Researcher: The target is a PEGA domain-containing protein from a Puniceicoccaceae bacterium, or possibly one domain of it: MYFLNGLIWLVLMAMLSSCSSSKSGNFSAQQTVSIESIPSGAEIFCHGKKLGTTPIELSFQTDIVHEIYFKKPGFKSGVGYLNPMLKNNEKQFIQFGMAKDMGYYYSLSPSKLSVELKWEALPDTRGIVPFELMGALSMKADQMLRSGDLTDAEHKIAVRQIIELFE

The starting design is a 78-residue minibinder: SEREKKIREARKAMKEIEKEIREELKEAKKEYLKAREKGEEDPEELYDEYLEKVMKRMREAKEEYLKPKLALLEAKAE

Modelled complex:
Amino acid sequence: MYFLNGLIWLVLMAMLSSCSSSKSGNFSAQQTVSIESIPSGAEIFCHGKKLGTTPIELSFQTDIVHEIYFKKPGFKSGVGYLNPMLKNNEKQFIQFGMAKDMGYYYSLSPSKLSVELKWEALPDTRGIVPFELMGALSMKADQMLRSGDLTDAEHKIAVRQIIELFE
Amino acid sequence: SEREKKIREARKAMKEIEKEIREELKEAKKEYLKAREKGEEDPEELYDEYLEKVMKRMREAKEEYLKPKLALLEAKAE
């Protein structure tokens, strides 16, 4: 009787479907994250999509990594990450069965992402920077302020970054 | 060699200036942080004064560095 074979196959397929922790159609919990940069006014991007200009608050799903790119004229590009973390008050032993609550157990870290962008004229090297460069960098920063390529606030940031090279 | 002696002396003078300036920058930062911790003055004004002091010192250092730098370049050209 061929019905028993068909019934066994259907039960096996149903069990396979039931055994999968389906993520289809589940809610991803959302978390509002503050995103800022130093200097402010950087454009931010995630997955190639422009999200806005810092400082900004945006909602992100809590169960994946978000890679946030920062772009600001006069400064080198930056990157920051929002990482899923299990909530401190939740034990992993309580998690059973229902996939729709997976995002409920995660939060994003950090909840306030702050990225400092390096001034574009800073050297990239970790090695010893020639002391003679200090004067040239100082003059370049002042020139960029005078031409309007840096605001007063951005110029202070660049100057601080020059100082830190020679500490 | 007399040439090599001149090169060593110029480099030593340059290193001494660099060391002096690094110590002065470090002291300026300590003064700023100490004044900020007291809370008697505007933190933003203190920071601006700190940056201006350091930038002035960096410009002065460029001028101080010029003499041993020229001596080094002249010795290398011989």
């Amino acid at each position: 009787m061929y019905f028993l074979n068909g019934l066994i196959w259907l039960v096996l397929m149903a069990m396979l479907s039931s055994c999968s922790s389906s993520k289809s159609g589940n809610f991803s919990a959302q978390q509002t994250v503050s995103i800022e940069s130093i200097p402010s006014g950087a454009e931010i991007f995630c997955h190639g999509k422009k999200l806005g200009t810092t400082p900004i608050e945006l909602s992100f799903q809590t169960d994946i990594v978000h890679e946030i790119y920062f772009k600001k004229p006069g400064f080198k590009s930056g990157v920051g990450y929002l990482n899923p973390m299990l909530k401190n008050n939740e034990k992993q032993f309580i998690q059973f069965g229902m996939a729709k609550d997976m995002g409920y157990y995660y939060s994003l870290s950090p909840s306030k992402l702050s990225v400092e962008l390096k001034w574009e004229a800073l050297p990239d090297t970790r090695g010893i920077v020639p002391f003679e460069l200090m004067g040239a960098l100082s003059m370049k920063a002042d020139q960029m302020l005078r031409s309007g390529d840096l605001t007063d606030a951005e110029h202070k940031i660049a100057v601080r970054q020059i100082i830190e090279l020679f500490e | 060699s007399e040439r090599e002696k001149k090169i060593r002396e110029a480099r030593k003078a340059m290193k001494e200036i660099e060391k002096e300036i690094r110590e002065e920058l470090k002291e300026a930062k300590k003064e700023y942080l100490k004044a900020r911790e007291k809370g008697e003055e505007d933190p933003e004004e203190l920071y601006d004064e700190y940056l201006e002091k350091v930038m002035k010192r960096m410009r002065e250092a460029k001028e101080e560095y010029l003499k041993p730098k020229l001596a080094l370049l002249e010795a290398k050209a011989e």

How does it sit?

Modeller: All the structures and binding changes here come from computation, not measurement. Two binder helices meet a largely helical site. Binder E18, I21, A61 and Y65 surround target F131, while binder V54, M55 and M58 cover a hydrophobic patch of target M134, V159, I162 and I163. Binder K29, D48, R59 and K69 form salt bridges with target E167, K156, D142 and E132, respectively.

Researcher: Suppose someone swaps in S to N at position 1 and K to Y at position 69. Would that be an upgrade for binding?

Modeller: No, the prediction is more of a wash. Binder position 1 makes no lasting contact either way. Y69 gives up the salt bridge and only grazes target E132, so that bridge seems dispensable here. The starting design remains the baseline.

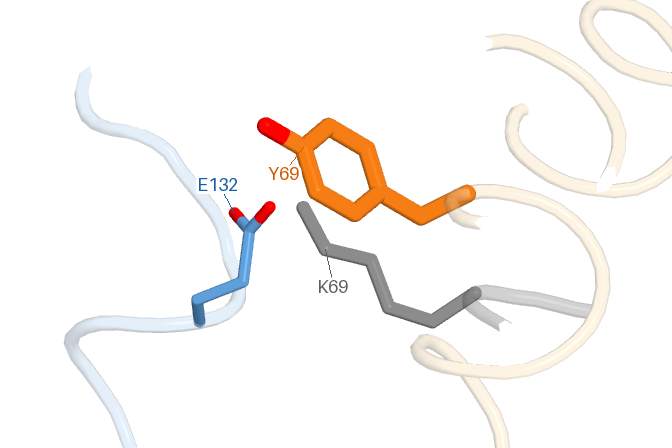
K to Y at position 69 beside target E132, with the old side chain gray, the new one orange and target residues blue. Only one of the repeated predictions is pictured each time, with dashes for its possible hydrogen bonds; a bond that most other predictions lack is treated as absent in the text.

Researcher: Is a design with K to M at both positions 29 and 69 better, worse or the same as the baseline?

Modeller: Worse, as predicted, with no reliable placement on the target. Uncharged methionines cannot keep the bridges to target E167 and E132. Since tyrosine is tolerated at 69, I suspect the loss of binder K29, though it isn't isolated.

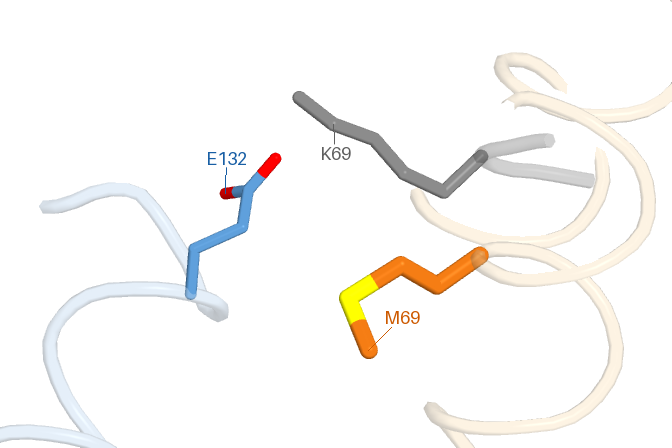
K to M at position 69, near target E132.

Researcher: Do I to A at position 21 and K to E at position 62 reduce binding?

Modeller: No, predicted binding holds, and the baseline stays. Binder A21 still touches target F131, and E62 still lies against target M139, perhaps because that contact needs only the side chain's carbon stem. Binder Y47 gains contact with target R160, while the K69 bridge disappears.

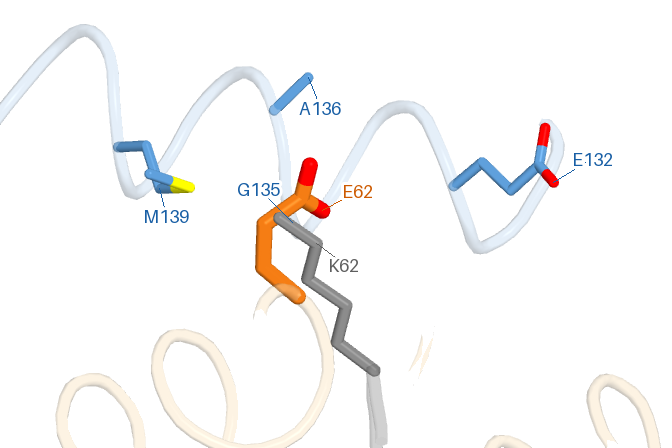
K to E at position 62, with target E132, G135, A136 and M139.

Researcher: Comment on whether E to Y at position 18 with Y to R at position 65 favours or disfavours binding.

Modeller: The pair disfavours predicted binding. Both original binder residues touch target F131, and Y65 also meets target E132. Arginine could in principle pair with that glutamate, but the binder's position becomes uncertain. Either substitution may disturb the fit around F131.

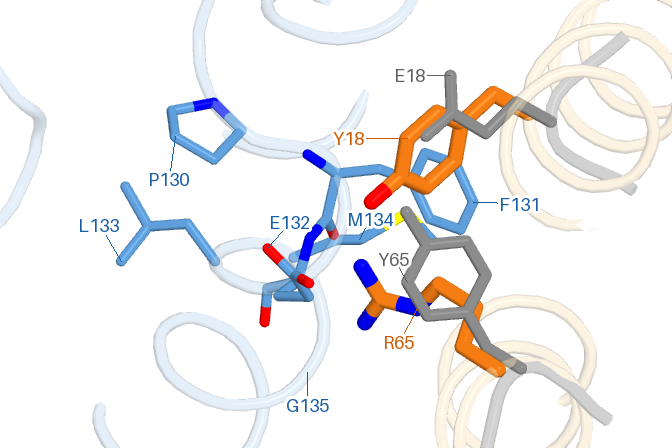
E to Y at position 18 and Y to R at position 65, overlaid on the baseline pose, with target P130 through G135.

Researcher: Do K to N at position 29 and M to K at position 58 give better affinity than the baseline has?

Modeller: No, poorer predicted affinity, and no dependable arrangement emerges. Binder N29 lacks the charge that pairs with target E167. K58 puts a charge where methionine nestles among target M134, I162 and I163. Both are plausible costs.

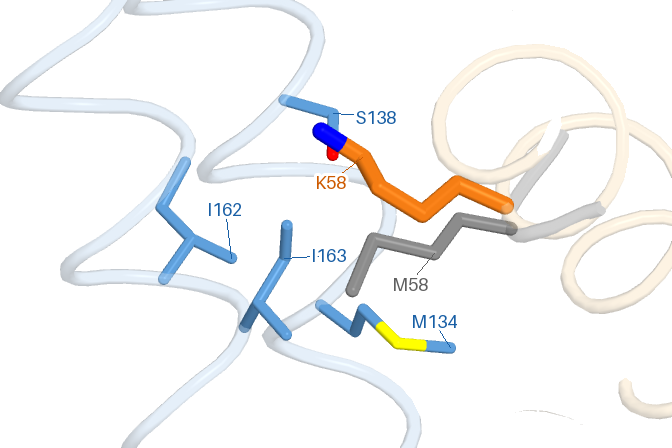
M to K at position 58, overlaid on the baseline pose, with target M134, S138, I162 and I163.

Researcher: Would E to M at position 18 plus L to D at position 51 be an upgrade?

Modeller: No, a large predicted downgrade, with the docking unresolved. In the baseline, binder E18 touches target F131 and L51 rests against target K156. Aspartate might seem to suit a lysine, but leucine probably uses its nonpolar stem, which a short, charged group covers poorly. The substitution at 18 may contribute too.

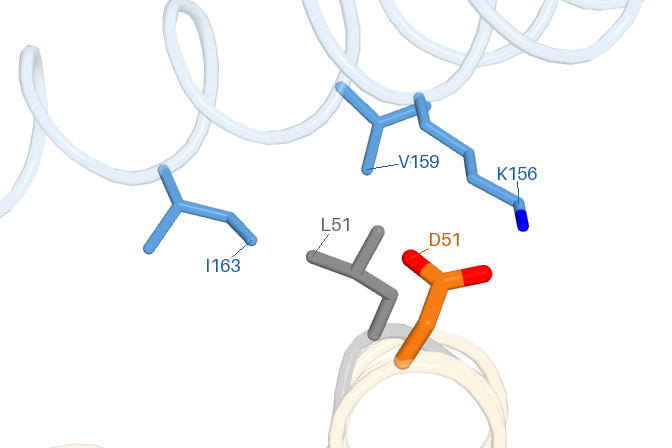
L to D at position 51, overlaid on the baseline pose, with target K156, V159 and I163.

Researcher: Is E to W at position 18 with Y to N at position 65 better, worse or the same?

Modeller: Worse in the prediction, with no trustworthy pose. Tryptophan adds bulk beside target F131, while asparagine removes the binder ring that meets F131 and target E132. Either could spoil the fit.

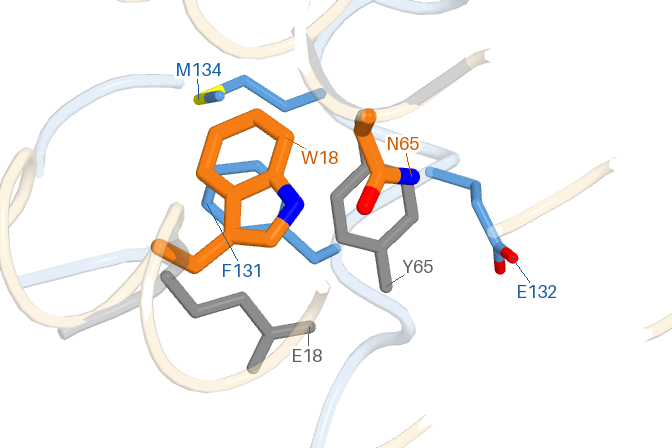
E to W at position 18 and Y to N at position 65, overlaid on the baseline pose, with target F131, E132 and M134.

Researcher: Does M to N at position 58 reduce binding?

Modeller: Yes, it reduces predicted binding, and the binder finds no convincing position. Here the substitution stands alone. Short, polar asparagine presumably cannot replace methionine's nonpolar contact with target M134, I162 and I163, which also fits the design carrying lysine there.

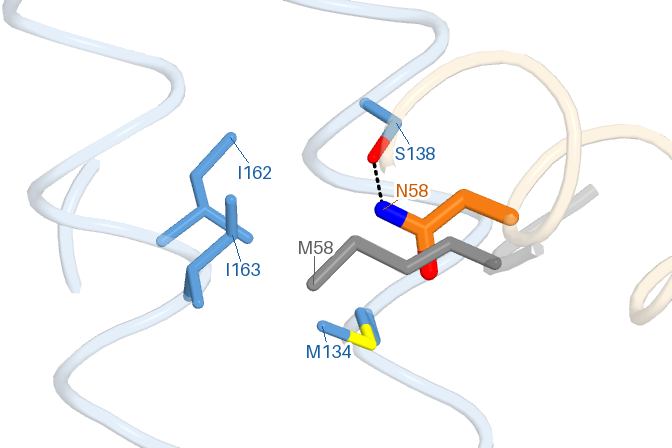
M to N at position 58, with target M134, S138, I162 and I163.

Researcher: Do Y to F at position 47 and V to A at position 54 favour or disfavour binding?

Modeller: They strongly favour predicted binding, and both enter the baseline. Binder F47 settles against target R160, which tyrosine only brushes, while A54 nearly lets go of target I163. Binder E18 and I21 gain contact with target F166, and E18 hydrogen-bonds to the target F131 backbone. Binder M55 loses target S138, and R59 loses its bridge to target D142. Dropping a hydroxyl and some bulk may let the helices seat differently, but neither substitution can be credited alone.

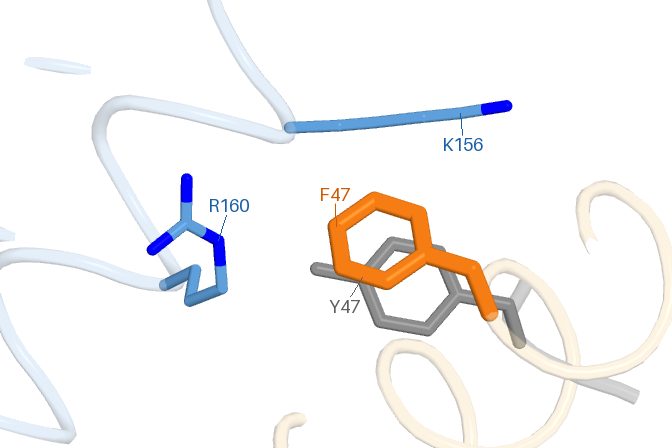
Y to F at position 47, with target K156 and R160.

Researcher: Does K to R at both positions 26 and 62 give better affinity?

Modeller: Yes, better predicted affinity, and both are carried forward. Binder R26 touches target E167, as the lysine does. R62 makes fuller contact with target F131 and M139, which K62 only skims. Arginine keeps the charge and offers a broad, flat end, which may help, though the two contributions aren't separated.

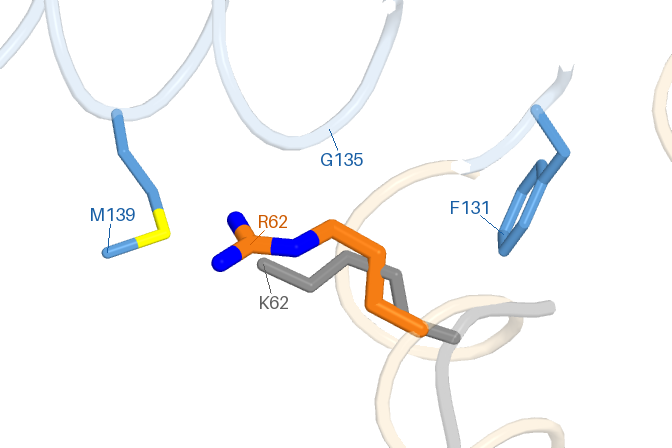
K to R at position 62, with target F131, G135 and M139.

Researcher: Suppose someone swaps in D to L at position 48. Is that an upgrade?

Modeller: No, a predicted downgrade. Binder D48 forms a salt bridge with target K156, whereas leucine meets target V159 in a different binding pose. The bridge may help hold the helices in register.

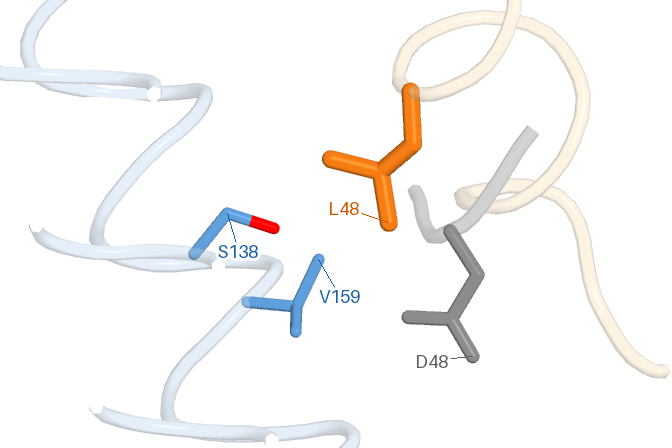
D to L at position 48, with the old binder overlaid on the new pose, near target S138 and V159.

Researcher: Is R to V at position 22 better, worse or the same as the baseline?

Modeller: Much worse, by prediction. Binder R22 lies against target F166 and hydrogen-bonds to the backbones of target V129 and F166. Valine has neither the reach nor the side-chain donors, and scarcely meets F166. Binder E18 and I21 lose F166 too, and new contacts from binder A54 and R62 apparently don't compensate.

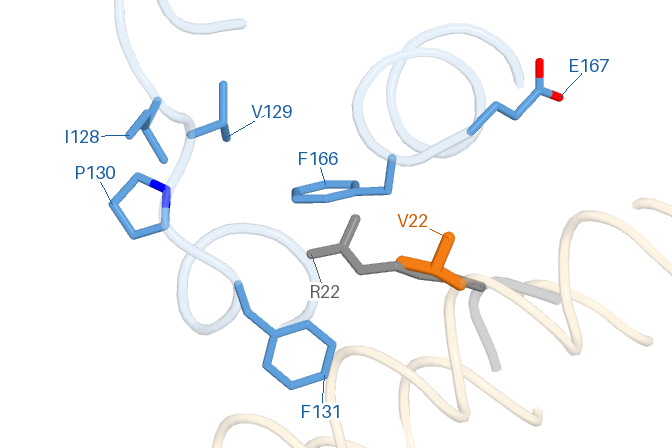
R to V at position 22, with target I128 through F131, F166 and E167.

Researcher: Do L to Q at position 51 and Y to F at position 65 reduce binding?

Modeller: Yes, predicted binding falls sharply. Binder Q51 keeps target K156 and V159 and adds a hydrogen bond to the K156 backbone, but loses leucine's contact with target R160. F65 still meets target F131 and E132 but cannot hydrogen-bond to E132. Other contacts rearrange too. A polar residue at 51, the missing hydroxyl, or both could be responsible.

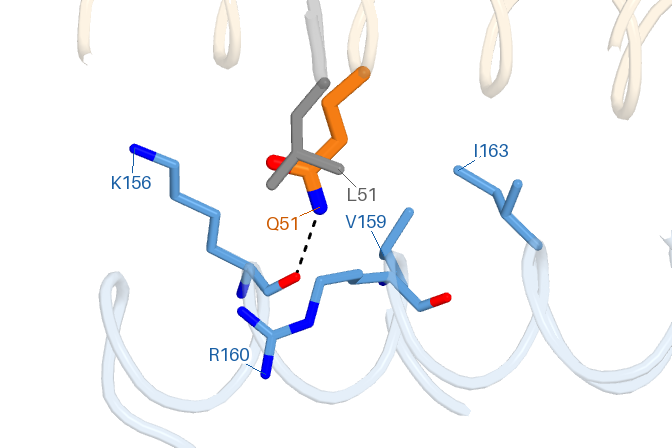
L to Q at position 51, with target K156, V159, R160 and I163.

Researcher: Comment on whether I to M at position 21 favours or disfavours binding.

Modeller: It favours predicted binding and joins the baseline. Binder M21 keeps target F131 and trades target F166 for M134, perhaps because its flexible chain reaches farther. Binder R22 and L25 gain target E167, and A54 regains target I163. Binder E18 loses F166 and its hydrogen bond to F131, and R22 loses its bond to target V129, so those contacts look optional.

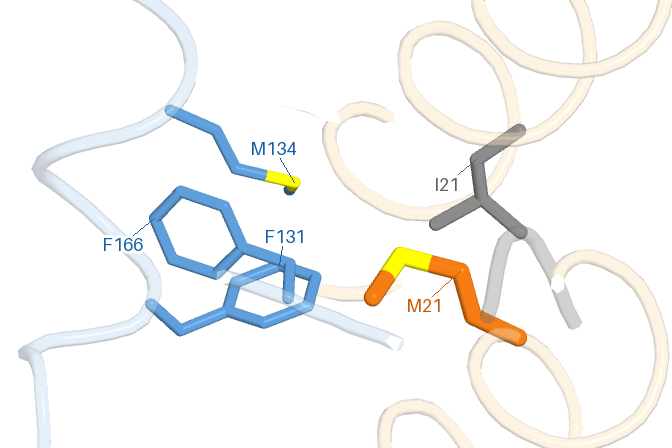
I to M at position 21, with target F131, M134 and F166.

Researcher: Does M to I at position 58 give better affinity than the baseline has?

Modeller: No, far poorer predicted affinity. Binder M58 spans target M134 and I163, but isoleucine keeps only M134. Binder L25 also loses target E167, and R62 loses M134. Being hydrophobic seems insufficient here: the position probably needs methionine's unbranched reach.

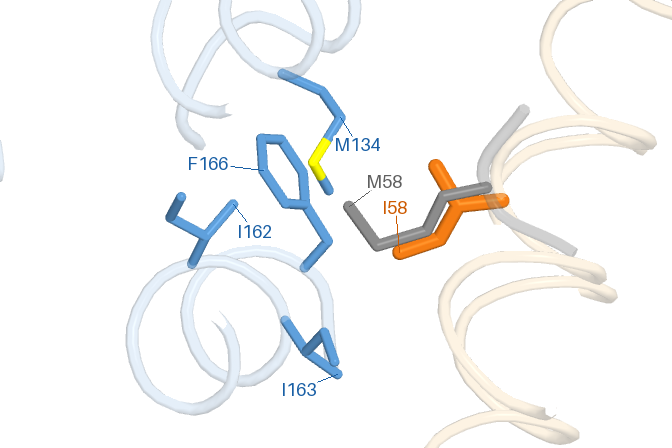
M to I at position 58, with target M134, I162, I163 and F166.

Researcher: Would M to Y at position 21 with D to W at position 48 be an upgrade?

Modeller: No, a large predicted downgrade. Binder Y21 keeps target F131 but loses M134. W48 abandons the bridge to target K156 for target S138, V159 and I162. The pose shifts, binder L25 loses target I163 and E167, and K29 loses a bridge to target E164. This echoes leucine at 48, although Y21 may share the blame.

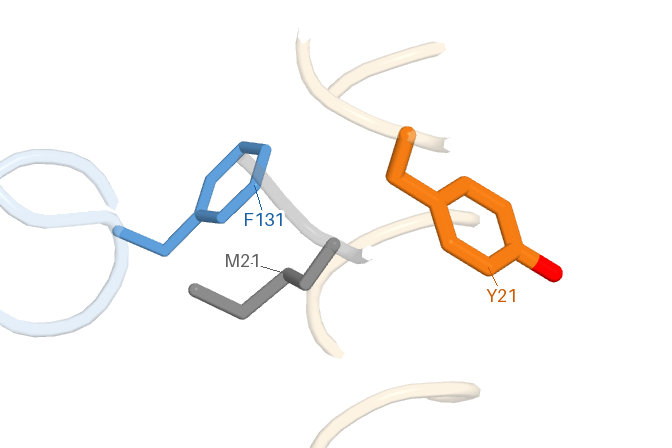
M to Y at position 21, with the old binder overlaid on the new pose, near target F131.

Researcher: Which design is best overall?

Modeller: The one combining I to M at position 21, K to R at positions 26 and 62, Y to F at position 47 and V to A at position 54. It has a confidently modelled interface and far better predicted binding than the start: SEREKKIREARKAMKEIEKEMREELREAKKEYLKAREKGEEDPEELFDEYLEKAMKRMREAREEYLKPKLALLEAKAE

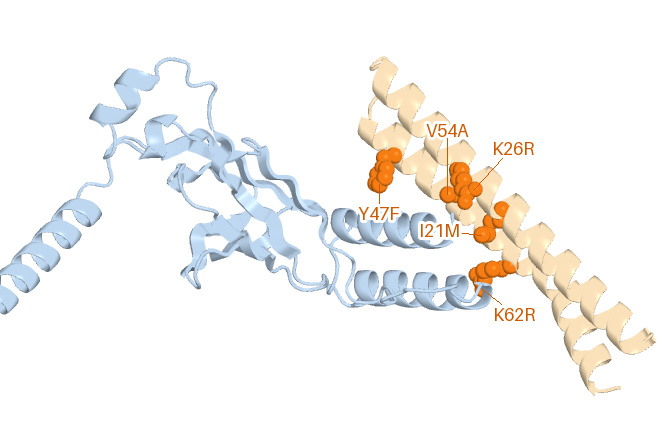
The final complex, with the target pale blue, the binder pale orange and side chains that differ from the start as orange spheres.

Researcher: What does this target want from a binder?

Modeller: The predictions favour flexible, nonpolar side chains at the centre: binder M21 against target F131 and M134, and M58 spanning target M134 and I163, flanked by binder L25 and M55. At the edges, they favour binder R22 donating hydrogen bonds to the target backbone at F166 and E167, and D48 pairing with target K156.

The evidence from paired substitutions is less specific. It supports binder F47 against target R160 together with a small A54, and arginines at 26 and 62. It also suggests keeping binder L51 along target K156 and R160, K29 near target E164 and E167, and E18 and Y65 beside target F131. The binder's K69 bridge looks less important.

The predictions argue against polar or branched replacements at binder position 58, a short hydrophobic residue at 22, and trading the charge at 48 for hydrophobic bulk.